Engineer: The site on the HTH-type transcriptional regulator SrpR is mostly helical, with hydrophobic side chains lying among many charged ones. How does a minibinder cover the greasy parts while suiting the charges beside them?

Target: MPTASTRRREHTRTRLMEAALEVFADRGFHGASIENICETAGFTRGAFYSNFAGKDELFFTLFDASSDQLIAALRAALDECRKSPDPISTFISTIDDRGPAQRRWYLISMEFTLYAIREPSAAVVLAEHDARLRHEAAAIINELMTIAHRELIIDAELITRLVVALREGVAAQFYVEPELAETRMLERLAFPAMVRAFSHPVGATAGGA

Starting binder: GFFFFLNLKSMKDFYIFLEIYVVGNSRVKDPEKRKKWIQRKYLEVLELKKKGGDDDDDDEIDAIIYSD

Modelled complex:
């Protein structure tokens, strides 16, 4: 049962998260301060500490929110794949577009990953959050394979790691050379090859075609 | 890791998701039910934006987010 107090707390928390995204985007994770976030959000340090223990917790809350948004979007894409004569190509097209907002998120993510590499306590927590997201993404990949009438020959979590590694590496090349046509083609070339290499058609193994 | 968003055209689209996320975490306590609630609300907003066109849906979006 929502109260005025509940809605006020929800508003404050949403505003702090929005402000943190802006400050992280402007200054990077390391350069962002709690004071910057509070000033941007229009709230006090007391309001901040009522919601978050510190900058790290706020970042991981944003990480989880963005992860849940990604999973929701991918599940919506599966619905389109169920209607498609070529589900794999449809899914690849869904994840293919890169705009300015995605560039901003890539930069924030990579900066935090570098921070976590230097800070073992952050690395442990990041690995935990990554594992939860990877588990959900692997379930989506299994559903996609079923839709496409294919069986994976390697673990879905392993192929998910390969997909993430490729997307991160491709993004780096794309954002350095955005006008170069090849950087836009890398995923479109690689993902179908990965599907062919790491899966086979159900029912086609005995005779082909 | 997985800090990529699919096809986000603007930060406004993500801020709508943040609002859904905060409300879901505040009001739905069971993690499994909360995840489904958040996904459903976000899909409702996406469908609204497809039918309504661009930017004048704020009251309708709020109605989706703050309803049960």
């Amino acid at each position: 049962m929502p109260t005025a107090s509940t809605r006020r707390r929800e508003h404050t928390r949403t505003r702090l998260m929005e402000a943190a995204l802006e400050v992280f985007a402007d200054r990077g994770f390391h350069g962002a301060s709690i004071e910057n976030i509070c000033e941007t959000a229009g709230f006090t340090r007391g309001a901040f500490y009522s919601n978050f223990a510190g900058k790290d917790e706020l970042f991981f809350t944003l990480f989880d929110a963005s992860s849940d948004q990604l999973i929701a979007a991918l599940r919506a894409a599966l619905d389109e794949c169920r209607k498609s004569p070529d589900p794999i190509s449809t899914f690849i097209s869904t994840i293919d577009d890169r705009g300015p907002a995605q560039r901003r998120w890539y930069l924030i993510s990579m900066e935090f990953t570098l921070y976590a590499i230097r800070e073992p306590s952050a690395a442990v927590v990041l690995a935990e959050h990554d594992a939860r997201l990877r588990h959900e993404a692997a379930a989506i990949i299994n559903e996609l394979m079923t839709i496409a009438h294919r069986e994976l020959i390697i673990d879905a979590e392993l192929i998910t790691r390969l997909v993430v590694a490729l997307r991160e590496g491709v993004a780096a090349q794309f954002y350095v050379e955005p006008e170069l046509a090849e950087t836009r083609m890398l995923e479109r070339l690689a993902f179908p090859a990965m599907v062919r290499a790491f899966s086979h058609p159900v029912g086609a193994t005995a005779g082909g075609a | 890791g997985f800090f990529f968003f699919l096809n986000l055209k603007s930060m406004k689209d993500f801020y709508i998701f943040l609002e859904i996320y905060v409300v879901g975490n505040s009001r739905v306590k069971d993690p499994e039910k909360r995840k489904k609630w958040i996904q459903r609300k976000y899909l409702e907003v996406l469908e609204l934006k497809k039918k309504g066109g661009d930017d004048d849906d704020d009251d309708e979006i709020d109605a989706i987010i703050y309803s049960d």

Analyst: It starts with an aromatic-rich N-terminal loop and its first helix making most of the contacts. All structures and outcomes here are computed, with designs judged by a predicted interface and never by an assay.

Engineer: What do the binder mutations F14->W and V22->L do?

Analyst: The design ranks far worse. In the first helix, W14 trades target W105 for A65, and L22 trades target E10 for M17. Binder F17 and L18 also lose contacts, so the larger side chains may unsettle the helix, though neither can be blamed alone.

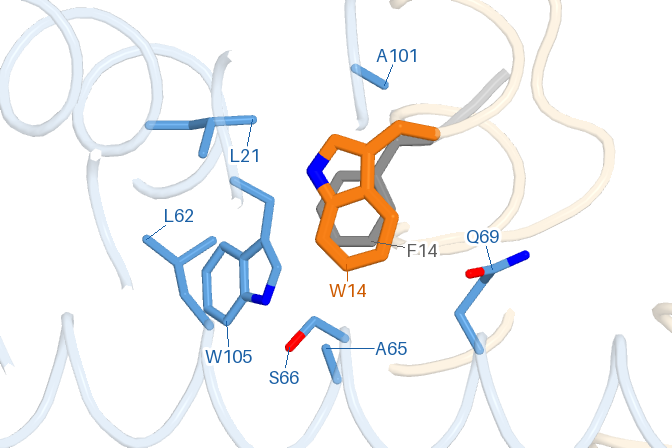
F14->W near target L21, S66, Q69 and W105, with the old side chain gray, the new one orange and target residues blue. Only one of the repeated predictions is pictured each time, with dashes for its possible hydrogen bonds; the discussion ignores those that don't recur across predictions.

Engineer: And F2->L with S10->M, both in the loop?

Analyst: The ranking hardly moves. F2 lies against target L133, R134, T160 and V164, whereas leucine only grazes that area. M10 finds no lasting partner. The contacts don't explain why the lost packing costs so little.

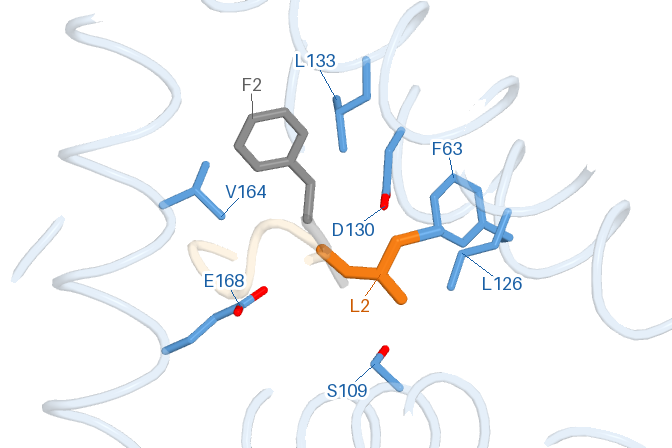
F2->L near target D130, L133, V164 and E168.

Engineer: How about F2->W with Y15->K?

Analyst: This ranks about level with the baseline. W2 keeps the phenylalanine's contacts and adds target A137. In the first helix, K15 gives up target L21 but replaces a hydrogen bond to E22 with a salt bridge, perhaps an even exchange.

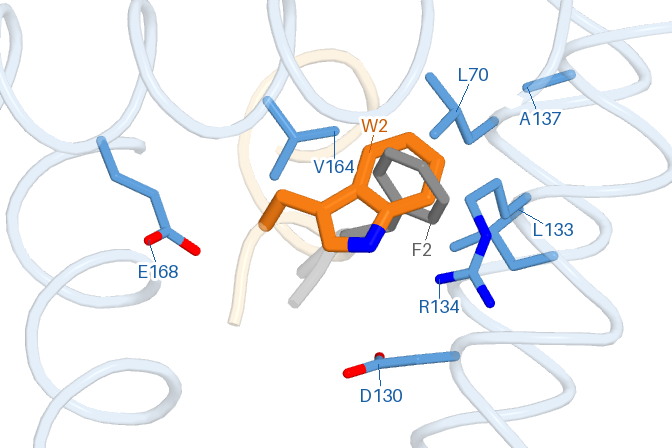
F2->W near target L133, R134, A137 and V164.

Engineer: What comes of L8->E in the loop?

Analyst: The modelled interface holds steady. Leucine rests on target A101, while glutamate merely brushes D97 and G99, suggesting that this small hydrophobic contact carries little weight.

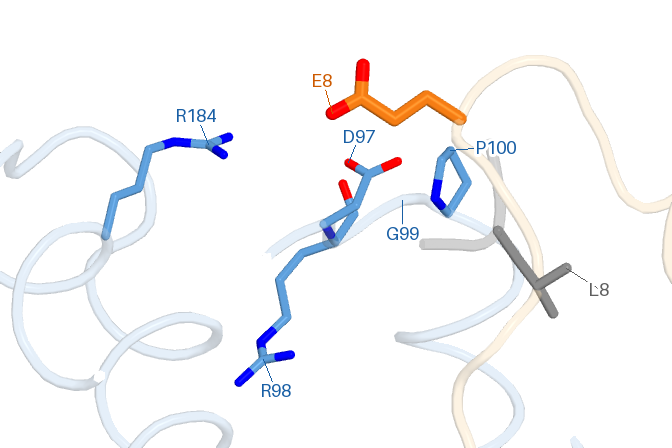
L8->E near target D97 and G99, with the old binder laid onto the new pose.

Engineer: And F5->K together with F14->A?

Analyst: The modelled interface deteriorates sharply, leaving no reliable pose. Both phenylalanines originally meet target S66 and W105. Adding a charge and removing two rings plausibly disrupts that shared patch, but the two effects can't be separated.

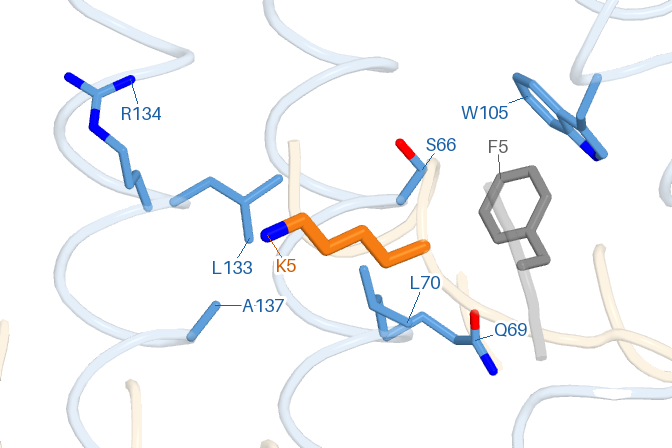
F5->K near target S66 and W105, with the variant laid onto the earlier design's pose.

Engineer: What does Y15->F do?

Analyst: It ranks much the same. The ring stays on target E18 but loses L21 and the hydrogen bond to E22, so the hydroxyl appears dispensable.

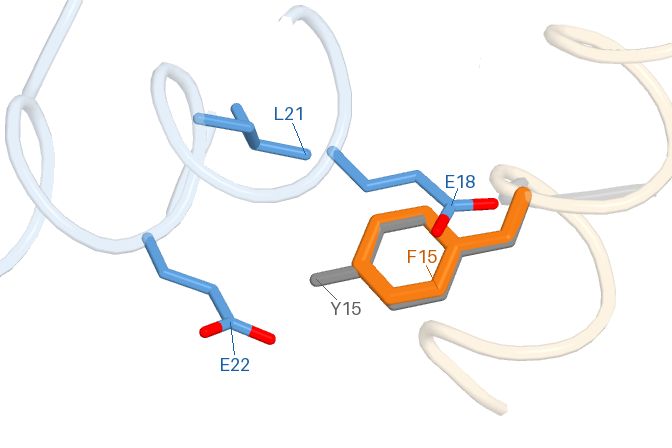
Y15->F near target E18, L21 and E22.

Engineer: And L18->I with V22->H, along the first helix?

Analyst: That ranks far worse, and the model cannot place the binder with confidence. In the baseline, L18 touches target M17, E18 and L62, and V22 touches E10, R13 and T14. Isoleucine's branching or histidine's polar ring could spoil this fit.

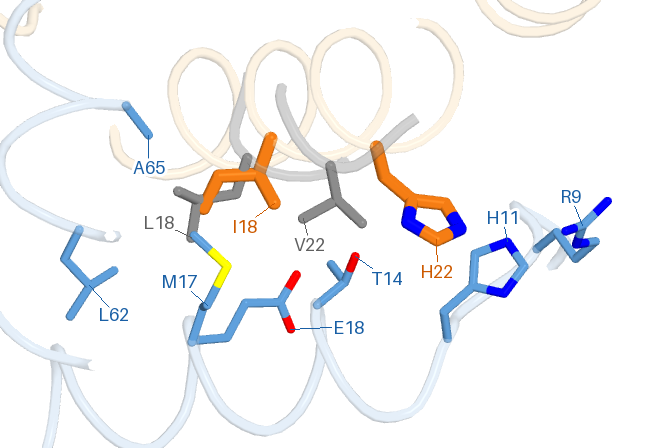
L18->I and V22->H near target T14, M17, E18 and L62.

Engineer: How does R27->K fare?

Analyst: The modelled interface deteriorates greatly. From the first helix, arginine forms a salt bridge with target E10 and touches P2, despite the positive R7 nearby. Lysine keeps the charge but holds no steady contact, so arginine's reach and broad guanidinium group probably matter.

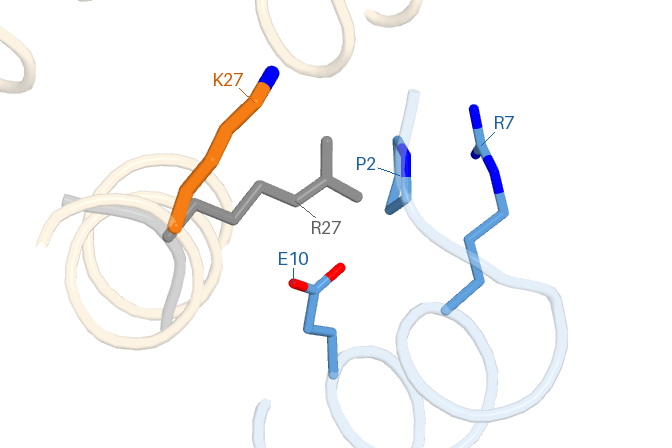
R27->K near target P2, R7 and E10.

Engineer: What about L18->F?

Analyst: It ranks worse. The ring keeps leucine's partners and adds target L21 and A65, but binder F14 loses target S66. The bulk may displace its neighbor, and extra contacts need not mean a better fit.

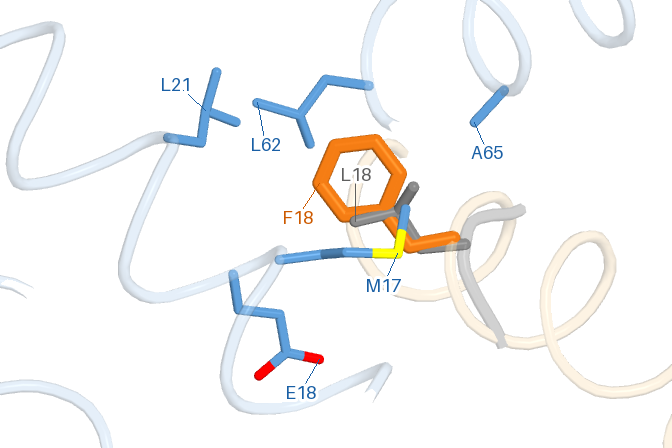
L18->F near target M17, E18, L21, L62 and A65.

Engineer: And F4->E with F17->W?

Analyst: The pair ranks much worse. Loop residue 4 leaves target R167 for R98 and Q102. In the first helix, W17 keeps target D68 and Q69, but swaps packing on A65 for a hydrogen bond to its backbone. Either loss of packing could be responsible.

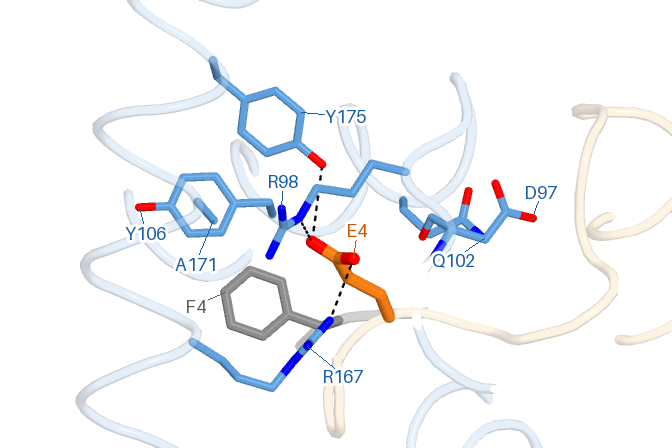
F4->E near target R98, Q102 and R167.

Engineer: What happens with E19->F in the first helix?

Analyst: The modelled interface improves, and this becomes the baseline. Glutamate scarcely reaches target T14, whereas phenylalanine lies against E10, H11 and T14. Binder V22 gains target M17, and binder V23 and Y66 gain target E10. The ring likely covers the nonpolar parts of these polar residues while removing a negative charge from an acidic neighborhood.

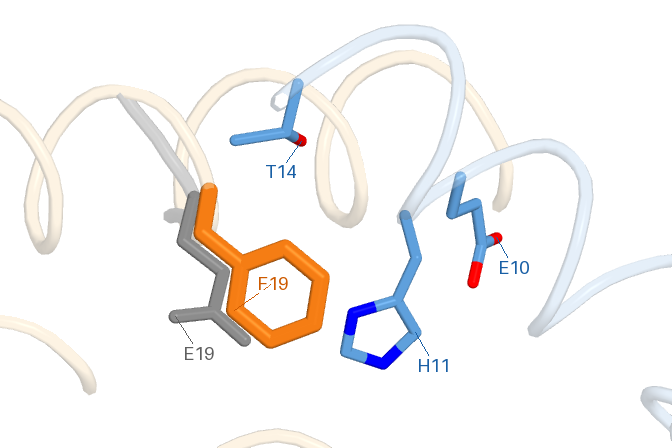
E19->F near target E10, H11 and T14.

Engineer: On that baseline, what does G1->E do?

Analyst: It ranks worse. Here the terminal glycine's backbone hydrogen-bonds to target D130. Glutamate loses that bond and brings a like charge close, while binder F5 and L6 shed contacts. Repulsion may be shifting the loop.

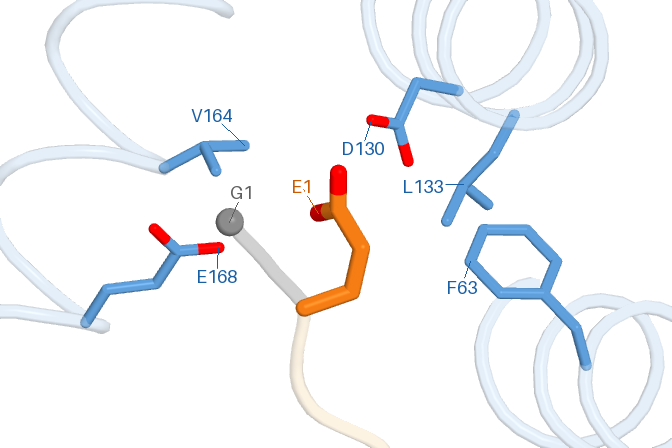
G1->E near target D130 and E168, with the old binder laid onto the new pose.

Engineer: And F5->L with D62->E?

Analyst: This design ranks better, and both mutations join the baseline. L5 keeps target S66, A101, Q102 and W105, including the backbone hydrogen bond to Q102, and adds Q69. In the third helix, the longer E62 hydrogen-bonds to target H11, which aspartate hardly touches. Binder F2 and F3 also gain packing. Either mutation, or both, could account for the improvement.

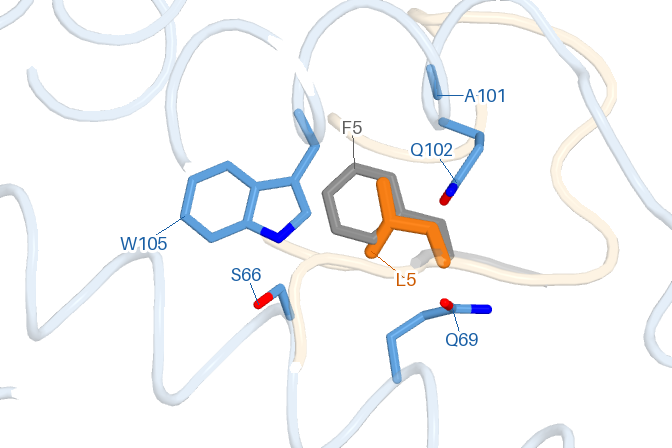
F5->L near target S66, Q69, A101, Q102 and W105.

Engineer: What about Y15->D?

Analyst: The modelled interface deteriorates. Aspartate loses target L21 and puts a negative charge beside E18. Since the earlier lysine and phenylalanine designs also lose L21 without penalty, repulsion is the likelier cause.

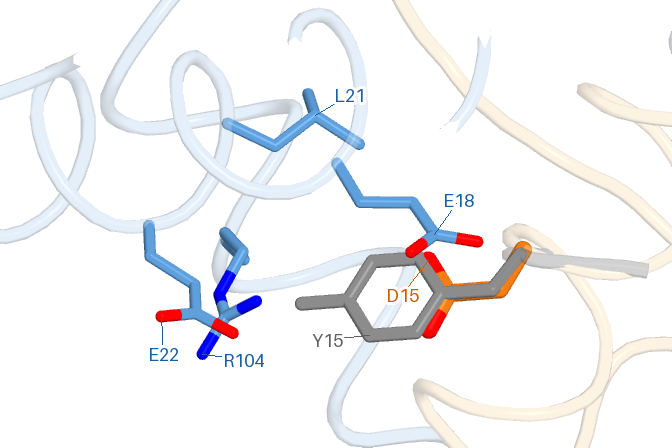
Y15->D near target E18, L21 and E22.

Engineer: And Y21->W in the first helix?

Analyst: The ranking is essentially unchanged, so tyrosine stays. Tryptophan keeps target D64, A65 and D68, adds M17 and T61, and hydrogen-bonds to D68. Binder L18 loses target M17, however, which may offset the gains.

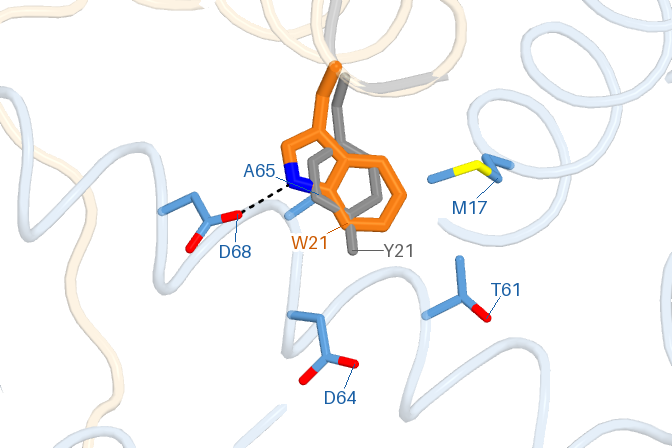
Y21->W near target M17, T61, D64, A65 and D68.

Engineer: Which design is best overall?

Analyst: The one carrying E19->F, F5->L and D62->E. It ranks far better than the start, with a confidently predicted interface.

Final binder: GFFFLLNLKSMKDFYIFLFIYVVGNSRVKDPEKRKKWIQRKYLEVLELKKKGGDDDDDDEIEAIIYSD

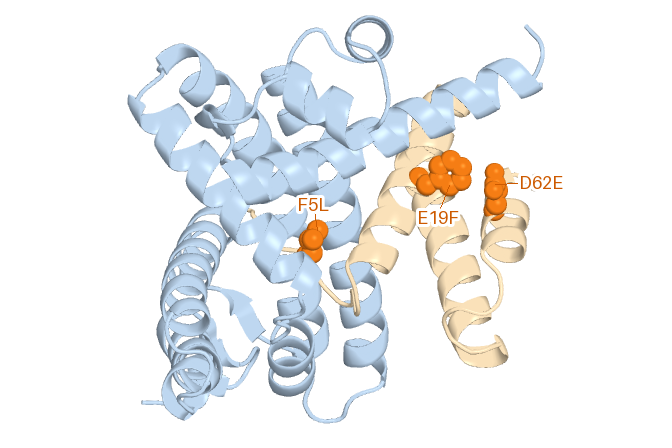
The final complex, with the target pale blue, the binder pale orange and side chains that differ from the start as orange spheres.

Engineer: So what does this target want from a binder?

Analyst: The predictions favor a hydrophobic loop across binder positions 2 to 6, including L5 against target W105, followed by a closely fitted helix. That helix does best with leucine at 18 against target M17 and L62, phenylalanine at 19 over H11 and T14, and arginine at 27 paired with E10. Binder E62 supplies a hydrogen bond to target H11, though its own contribution is uncertain. Binder F4, F14, F17 and V22 seem worth keeping, but that evidence comes only from paired mutations.

Binder positions 2, 8, 10 and 21 appear more forgiving, and 15 accepts an aromatic or lysine. The predictions disfavor acids at binder positions 1 and 15, beside target D130 and E18, as well as a bulky ring at 18 and lysine in place of R27.